How does an antibody grip a surface built partly from hydrocarbon, partly from flexible polar side chains, and partly from backbone that needs hydrogen-bond partners? That was the problem posed by this site on a Se/S carrier protein-like domain-containing protein from Bacillota. All structures and binding effects here were computed, and none should be taken as an experimental result.

The target was: MTLYIKVGSITNAQRSQRSLRQKGYKSIIKKLENPSPQDGCGYMVVVNTYTEEPISILIKEGIQIRGVERK

The starting antibody Fv was: VH: EVQLLESGGGLVQPGGSLRLSCAASGFTFSYYFMAWVRQAPGKGLEWVSRIFPGGDDTHYADSVKGRFTISRDNSKNTLYLQMNSLRAEDTAVYYCAGYSILFYSSGGSSGGNALDHWGQGTLVTVSS VL: DIQMTQSPSSLSASVGDRVTITCRASQSISSYLAWYQQKPGKAPKLLIYKASNLHTGVPSRFSGSGSGTEFSLTISGLQPDDFATYYCQQNYGLPSTFGQGTKVEIK

Predicted complex (target, then binder):
């Protein structure tokens, strides 16, 4: 299972990646090709995980999550 | 069972203040964007404000900017709307509503910005 | 702000009829369009999200279509329970905005 966590800015994506790494989660940064106005700049953090724990980690860190797609 | 229960409505004079509360239960509140939507008597729906799950990003309709403040306390599963400098045109039923950050669709990305949880509303009357 | 215009403002129809309500956006909103049903004295209820997806528990006689600036909600085989006011909402831009509503009256 892969989480695509939309966080808007590259700054938020980098913060997210650092916070997830500190909790043992590997992630990569990707950008949406055609972000909507509500997506901001369209940056995402992509995490392979069985659980939704990465979402709660980022919420607790104050990351502005705009949406999460699960694939 | 999902439940949103608004409180704090009432009669207030122009220029006055009220604070609305919305108690949430039956779902993971911290995964939800929360919003206030209002409806003046006999009128349509008007989006008022929205707050991110973490509580740190907010947006307001132009009609309420500078006067209303949306906030949340995830430890209490409660959404708030602080309404200051109230005007007669703020008279409405105020609905608490929300949508999840979690989207899953076999066809692609989410369309989950749609408000799928609604409270029963609380009436605010601004009158002399 | 993105303006949403619904048509018609009201309509009367018989049980079993097919009715269509349209919603036009002042600019492209992709497919970020929801439809709600509201009965008198009650909160709105989500029917359709992202233009064409039925929300859980909504009868299959409801369907949504459209993208860009033009959208429709269709009720195939109108039932007495469908007497209500219907609203579209765009969730593409900030702020989000609603159409003015369409009242459906059952004869």
């Amino acid at each position: 299972m892969t989480l695509y966590i939309k966080v808007g800015s590259i700054t938020n994506a980098q913060r997210s990646q650092r916070s997830l790494r500190q909790k043992g989660y590997k992630s990569i940064i990707k950008k949406l090709e055609n972000p909507s106005p509500q997506d901001g700049c369209g940056y995402m953090v992509v995490v392979n995980t069985y659980t939704e724990e990465p979402i709660s980690i980022l919420i607790k860190e104050g990351i502005q999550i705009r949406g999460v797609e699960r694939k | 069972e999902v439940q949103l229960l608004e409180s704090g409505g009432g009669l207030v004079q122009p220029g006055g203040s009220l604070r609305l509360s919305c108690a949430a239960s039956g779902f993971t509140f911290s995964y939800y964007f929360m919003a206030w939507v209002r409806q003046a008597p006999g009128k349509g729906l008007e989006w008022v404000s929205r707050i991110f799950p973490g509580g740190d990003d907010t947006h307001y309709a132009d009609s309420v900017k500078g006067r209303f403040t949306i906030s949340r306390d995830n430890s209490k599963n409660t959404l708030y709307l602080q309404m200051n400098s109230l005007r007669a045109e703020d008279t409405a039923v105020y609905y608490c509503a929300g949508y999840s950050i979690l989207f899953y669709s076999s066809g692609g990305s989410s369309g989950g910005n749609a408000l799928d949880h609604w409270g029963q509303g609380t009436l605010v009357t601004v009158s002399s | 702000d993105i303006q949403m215009t619904q048509s018609p403002s009201s309509l009367s129809a018989s049980v079993g009829d097919r009715v269509t309500i349209t919603c036009r956006a002042s600019q492209s909103i992709s497919s970020y369009l929801a439809w709600y049903q509201q009965k008198p004295g009650k909160a709105p209820k989500l029917l359709i999200y992202k233009a064409s997806n039925l929300h859980t528990g909504v009868p299959s006689r409801f369907s949504g279509s459209g993208s860009g600036t033009e959208f429709s909600l269709t009720i195939s085989g109108l039932q007495p329970d469908d007497f209500a006011t219907y609203y579209c909402q765009q969730n593409y831009g900030l702020p989000s905005t609603f159409g003015q509503g369409t009242k459906v009256e059952i004869k």

Numbering runs sequentially along each chain. Binder residues carry VH or VL, and unmarked residues belong to the target. Initially, the VH loops met helical Ile55 and Ile59 and the stretch from Gln64 to Val68, while VL CDR3 met Ser36, Pro37 and Gln38. Each candidate was made from the best design so far, the parent.

We begin in VH CDR3, with Tyr99 to Phe, Ile101 to Trp and Phe103 to Trp. The model suggested that these edits lowered affinity. VH Tyr99 had grazed Gln38, VH Ile101 had packed against Ile65 and Val68, and both VH Ile101 and VH Phe103 had paired backbones with Val68. The candidate could not be placed reliably. Two indoles may have crowded the strand, though no edit was isolated.

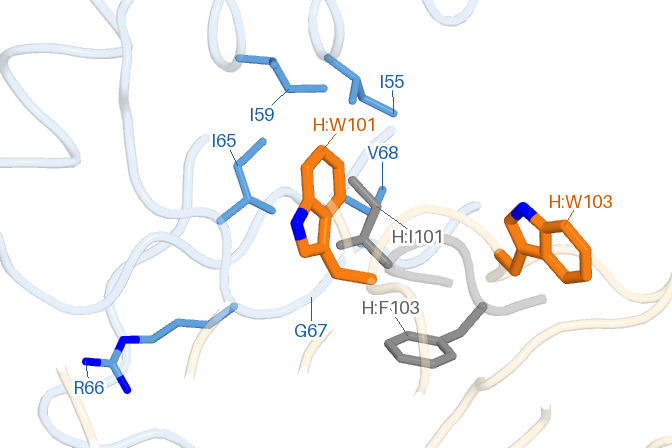
VH Ile101 to Trp and Phe103 to Trp near target Ile65 and Val68, with old side chains gray, new ones orange and target residues blue. Throughout, dashed lines are the polar contacts of just the one model drawn; a bond that most other predictions lack is treated as absent in the text.

With Asn91 to Gln in VL CDR3, the binder was predicted to engage the target about as strongly as the parent. Both residues made a hydrogen bond to Gln38 involving backbone, which was probably indifferent to an extra methylene.

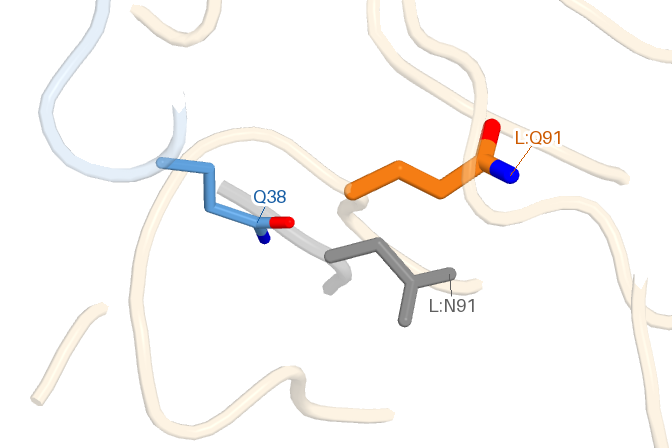
VL Asn91 to Gln beside target Gln38.

The next candidate combined Phe33 to His in VH CDR1 with Asn53 to Ser in VL CDR2. Against the target, it performed better than the parent in the model. VH His33 still packed on Arg66, but its ring nitrogens allowed something phenylalanine could not offer, a hydrogen bond to that residue's backbone. VH Asp57 also gained a salt bridge to Arg66. Neither residue at VL 53 made steady contact, so the histidine was the likelier, though unproven, cause. Both edits were carried forward.

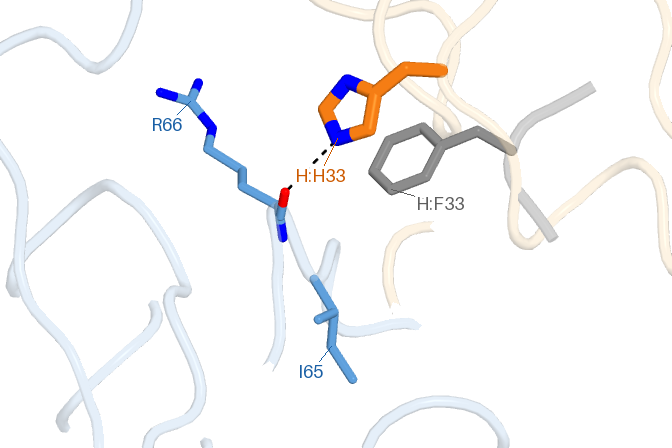
VH Phe33 to His with target Ile65 and Arg66.

Then came Gly54 to Ala in VH CDR2, and the predicted consequence was weakened binding. The glycine's backbone hydrogen bond to Gln64 gave way to simple packing. Perhaps the added methyl disturbed the loop's fit, at a cost that packing did not repay.

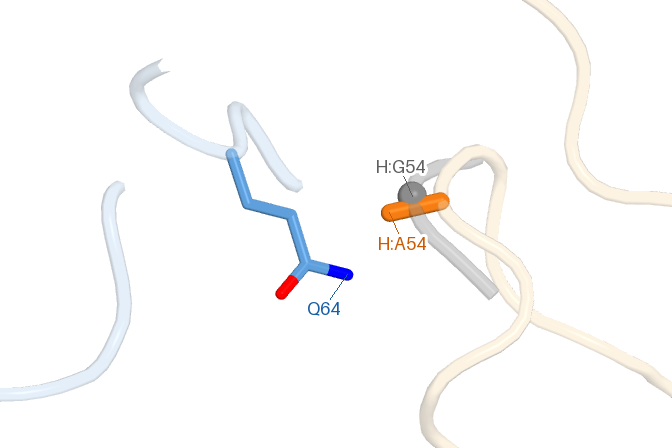
VH Gly54 to Ala beside target Gln64.

Tyr92 to His in VL CDR3 looked, computationally, neither better nor worse than the parent. The smaller ring still lay against Ser36 and Pro37 and kept the backbone pairing with Gln38, suggesting that either aromatic ring would serve.

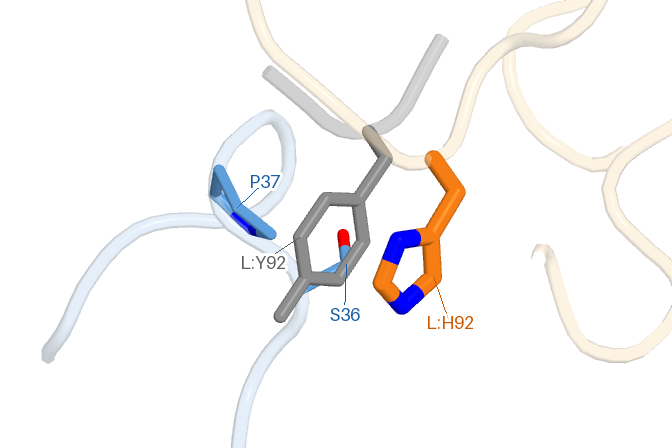
VL Tyr92 to His against target Ser36 and Pro37.

For the two CDR3 edits VH Ile101 to Trp and VL Tyr92 to Leu, the model suggested far lower affinity. The isoleucine had nestled against Ile65, Arg66 and Gly67, and the tyrosine had covered Pro37. No dependable arrangement of the complex emerged. Excess bulk at the strand or the loss of a flat ring over proline could have been responsible.

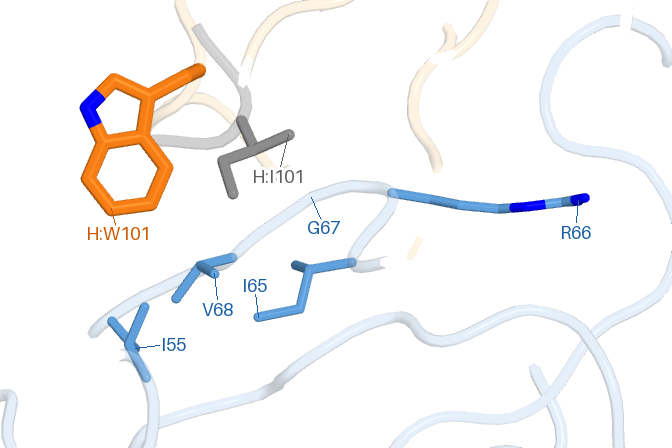
VH Ile101 to Trp, laid onto the parent's pose, near target Ile65, Arg66, Gly67 and Val68.

A candidate carrying Arg50 to His in VH CDR2 and Ile101 to Glu in VH CDR3 was computed to engage the target far less strongly than the parent. Again its position was uncertain. The arginine had only brushed Gln38, so suspicion fell on the glutamate, since shielding a carboxylate from water beside Ile65 would be costly.

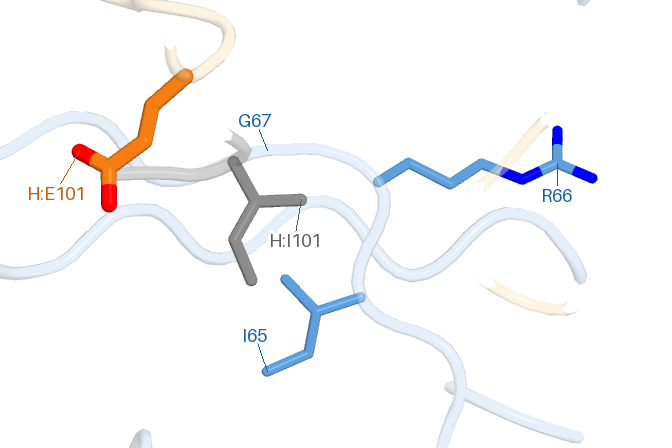
VH Ile101 to Glu, laid onto the parent's pose, near target Ile65, Arg66 and Gly67.

Next, VH His33 to Phe, a reversion in CDR1, joined Tyr92 to Leu and Gly93 to Leu in VL CDR3. In the prediction, this candidate performed far worse than the parent. It had no trustworthy binding geometry. The edits removed the ring that bonded to Arg66, the ring over Pro37, and a glycine whose backbone bonded to Gln38. Leucine may not have fitted the glycine's place, but the effects were inseparable.

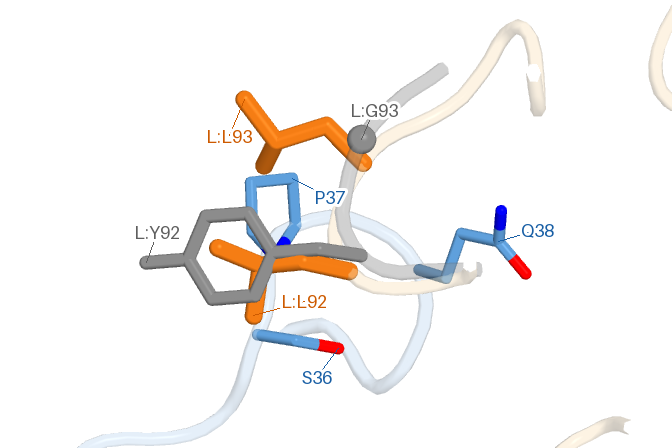
VL Tyr92 to Leu and Gly93 to Leu, laid onto the parent's pose, near target Ser36, Pro37 and Gln38.

Another candidate took Tyr31 to Asp in VH CDR1, plus Asn91 to His and Leu94 to Ile in VL CDR3. The expected consequence was weakened binding. VH Asp31 lost the tyrosine's packing on Ile59, and VL His91 lost the hydrogen bond to Gln38. VL Ile94 touched Pro37 as well as Gln38, and VH Asp56 gained a salt bridge to Arg66, but these apparently did not compensate.

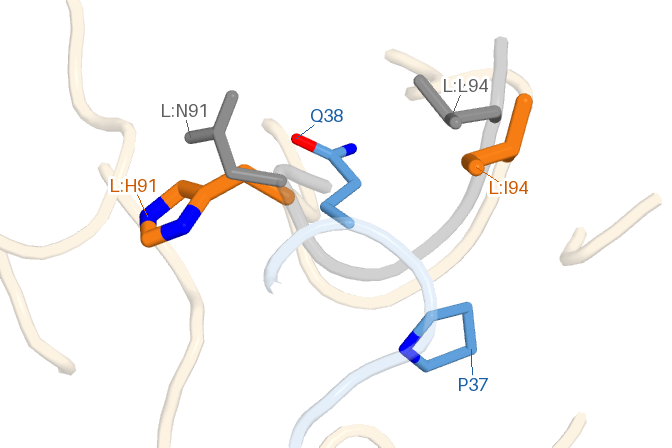
VL Leu94 to Ile and Asn91 to His with target Pro37 and Gln38.

Pro53 to Val and Gly54 to Ala in VH CDR2, with Leu115 to Met in VH CDR3, looked like a far better binder than the parent in the model. The proline had scarcely reached Ile65, whereas the valine packed on it and made a backbone hydrogen bond to Gln64. This time VH Ala54 both packed and bonded with Gln64. Replacing proline frees a backbone NH and relaxes the loop, which may explain why the alanine now fitted. VH 115 made no steady contact either way, and its share was unknown. All three edits entered the parent.

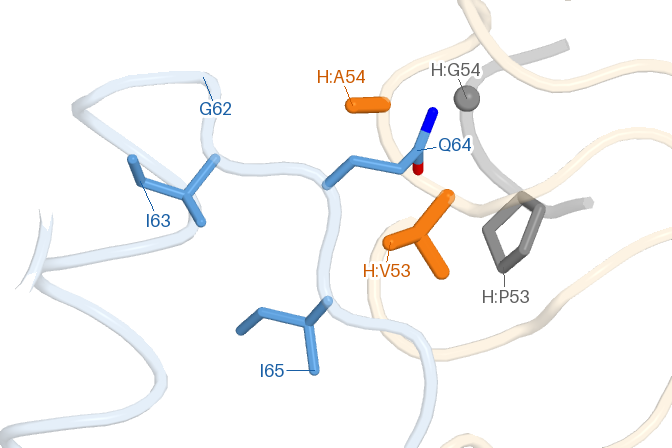
VH Pro53 to Val and Gly54 to Ala beside target Gln64 and Ile65.

The model suggested that Arg50 to Tyr in VH CDR2, together with Phe103 to Ser in VH CDR3, left affinity lower than before. VH 50 remained marginal to Gln38. The serine kept the backbone pairing with Val68 but lost the ring's packing on Gly67 and Glu69, hinting that the side chain mattered too.

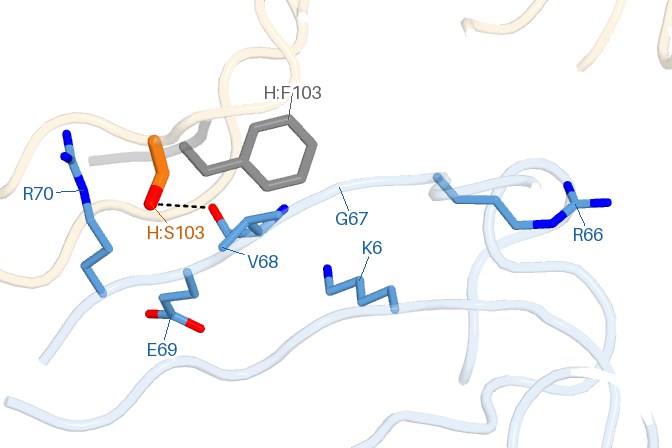
VH Phe103 to Ser along target Gly67, Val68 and Glu69.

With Ser30 to Asp in VH CDR1, the binder was predicted to engage less strongly than the parent. Both residues merely skimmed Ile59, so the contacts offered no explanation, although a charge near that hydrocarbon may have been unwelcome.

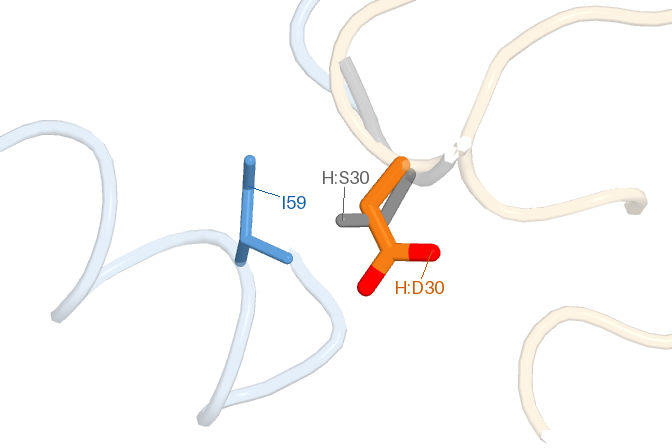
VH Ser30 to Asp near target Ile59.

Against the target, Pro95 to Arg in VL CDR3 performed far better than the parent in the calculation. Neither residue touched the target steadily. Elsewhere, however, VL Leu94 gained packing on Pro37, VH Asn113 regained a hydrogen bond to Gln38, and VH Phe52 exchanged Arg66 for Gln38. The effect was presumably indirect, perhaps a resettling of the loop. This edit was kept.

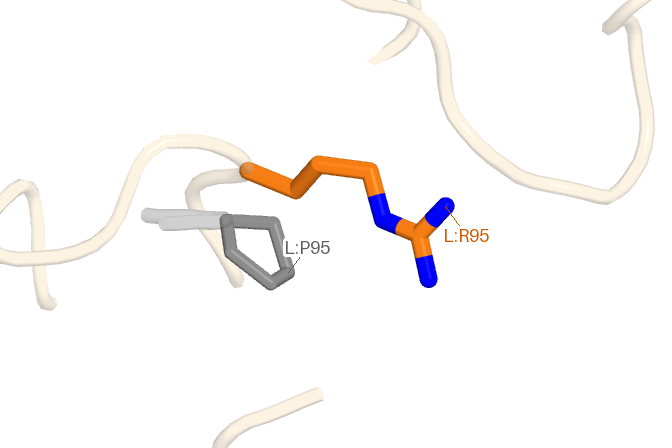
VL Pro95 to Arg, with no target residue close enough to draw.

For Tyr31 to Pro in VH CDR1 with Phe103 to Ile in VH CDR3, the predicted consequence was greatly weakened binding. The proline kept Ile59 but lost Ile55, and the isoleucine lost the packing on Glu69. Backbone pairing actually extended from Val68 to Arg70, yet it seemingly could not make up for the two missing aromatic rings.

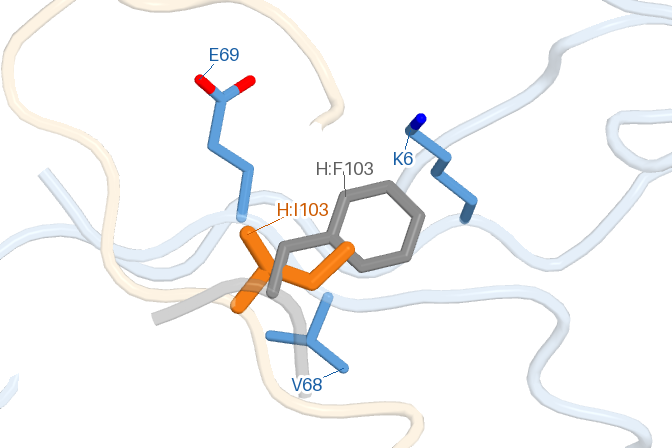
VH Phe103 to Ile near target Lys6, Val68 and Glu69.

Asn113 to Asp in VH CDR3 looked like a worse binder than the parent in the model. The asparagine had hydrogen-bonded to Gln38, while the aspartate made no lasting contact. Their shapes are nearly identical, which pointed to the lost donor or the added charge.

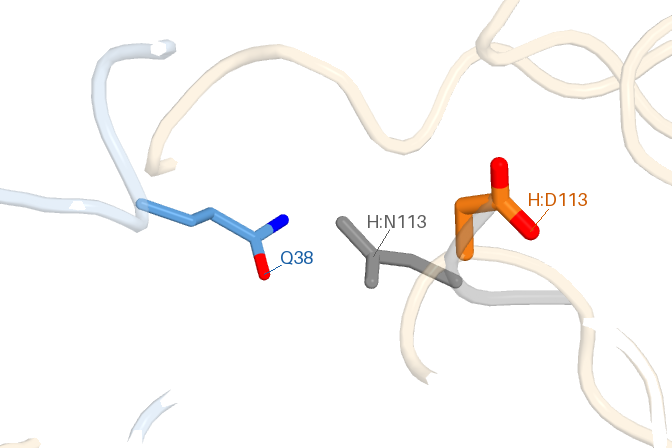
VH Asn113 to Asp beside target Gln38.

The model suggested that Tyr31 to Asp in VH CDR1, with Asp56 to Ser in VH CDR2, lowered affinity. The serine preserved the hydrogen bond to Gln64, but VH Asp31 hardly reached Ile55 and Ile59, where the tyrosine had packed. That lost hydrophobic cover was the more plausible cause.

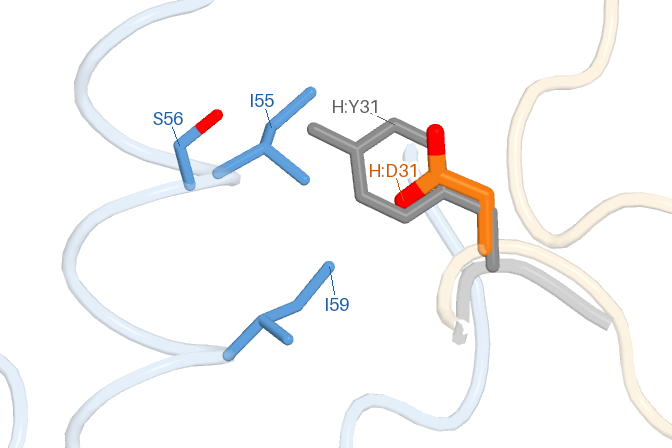
VH Tyr31 to Asp facing target Ile55, Ser56 and Ile59.

The best design overall was therefore the candidate that introduced VL Pro95 to Arg. It also carried VH Phe33 to His, Pro53 to Val, Gly54 to Ala and Leu115 to Met, and VL Asn53 to Ser. It was predicted to bind far better than the start, with a confidently modelled interface.

Its sequence was: VH: EVQLLESGGGLVQPGGSLRLSCAASGFTFSYYHMAWVRQAPGKGLEWVSRIFVAGDDTHYADSVKGRFTISRDNSKNTLYLQMNSLRAEDTAVYYCAGYSILFYSSGGSSGGNAMDHWGQGTLVTVSS VL: DIQMTQSPSSLSASVGDRVTITCRASQSISSYLAWYQQKPGKAPKLLIYKASSLHTGVPSRFSGSGSGTEFSLTISGLQPDDFATYYCQQNYGLRSTFGQGTKVEIK

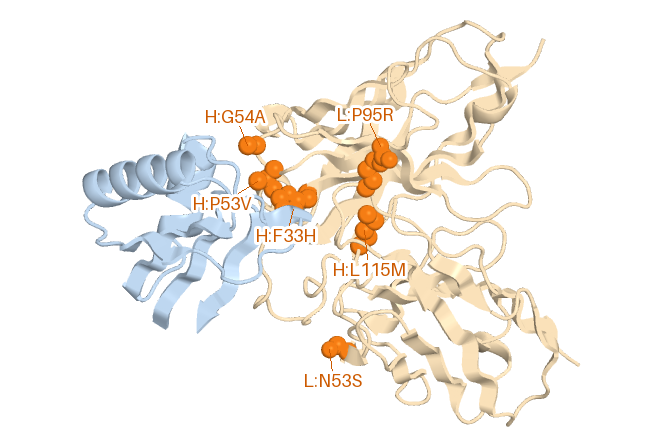
The final complex, with the target pale blue, the binder pale orange and side chains that differ from the start as orange spheres.

So what did this target want? The predictions favored backbone pairing with Val68, supported by a compact hydrophobe at VH 101 and phenylalanine at VH 103, with VH Tyr104 reaching Glu52 in the final design. They favored tyrosine at VH 31 over Ile55 and Ile59, histidine at VH 33 and aspartate at VH 57 against Arg66, and valine with alanine at VH 53 and 54 beside Gln64. Around Pro37 and Gln38, they favored an aromatic ring at VL 92, glycine at VL 93, neutral amides at VL 91 and VH 113, and arginine over proline at VL 95.

The single edits to avoid, by these predictions, were aspartate at VH 30 or 113, and alanine at VH 54 while proline preceded it. Combined edits also cautioned, less conclusively, against bulk or charge at VH 101 and against removing the aromatic rings at VH 31, VH 103 and VL 92.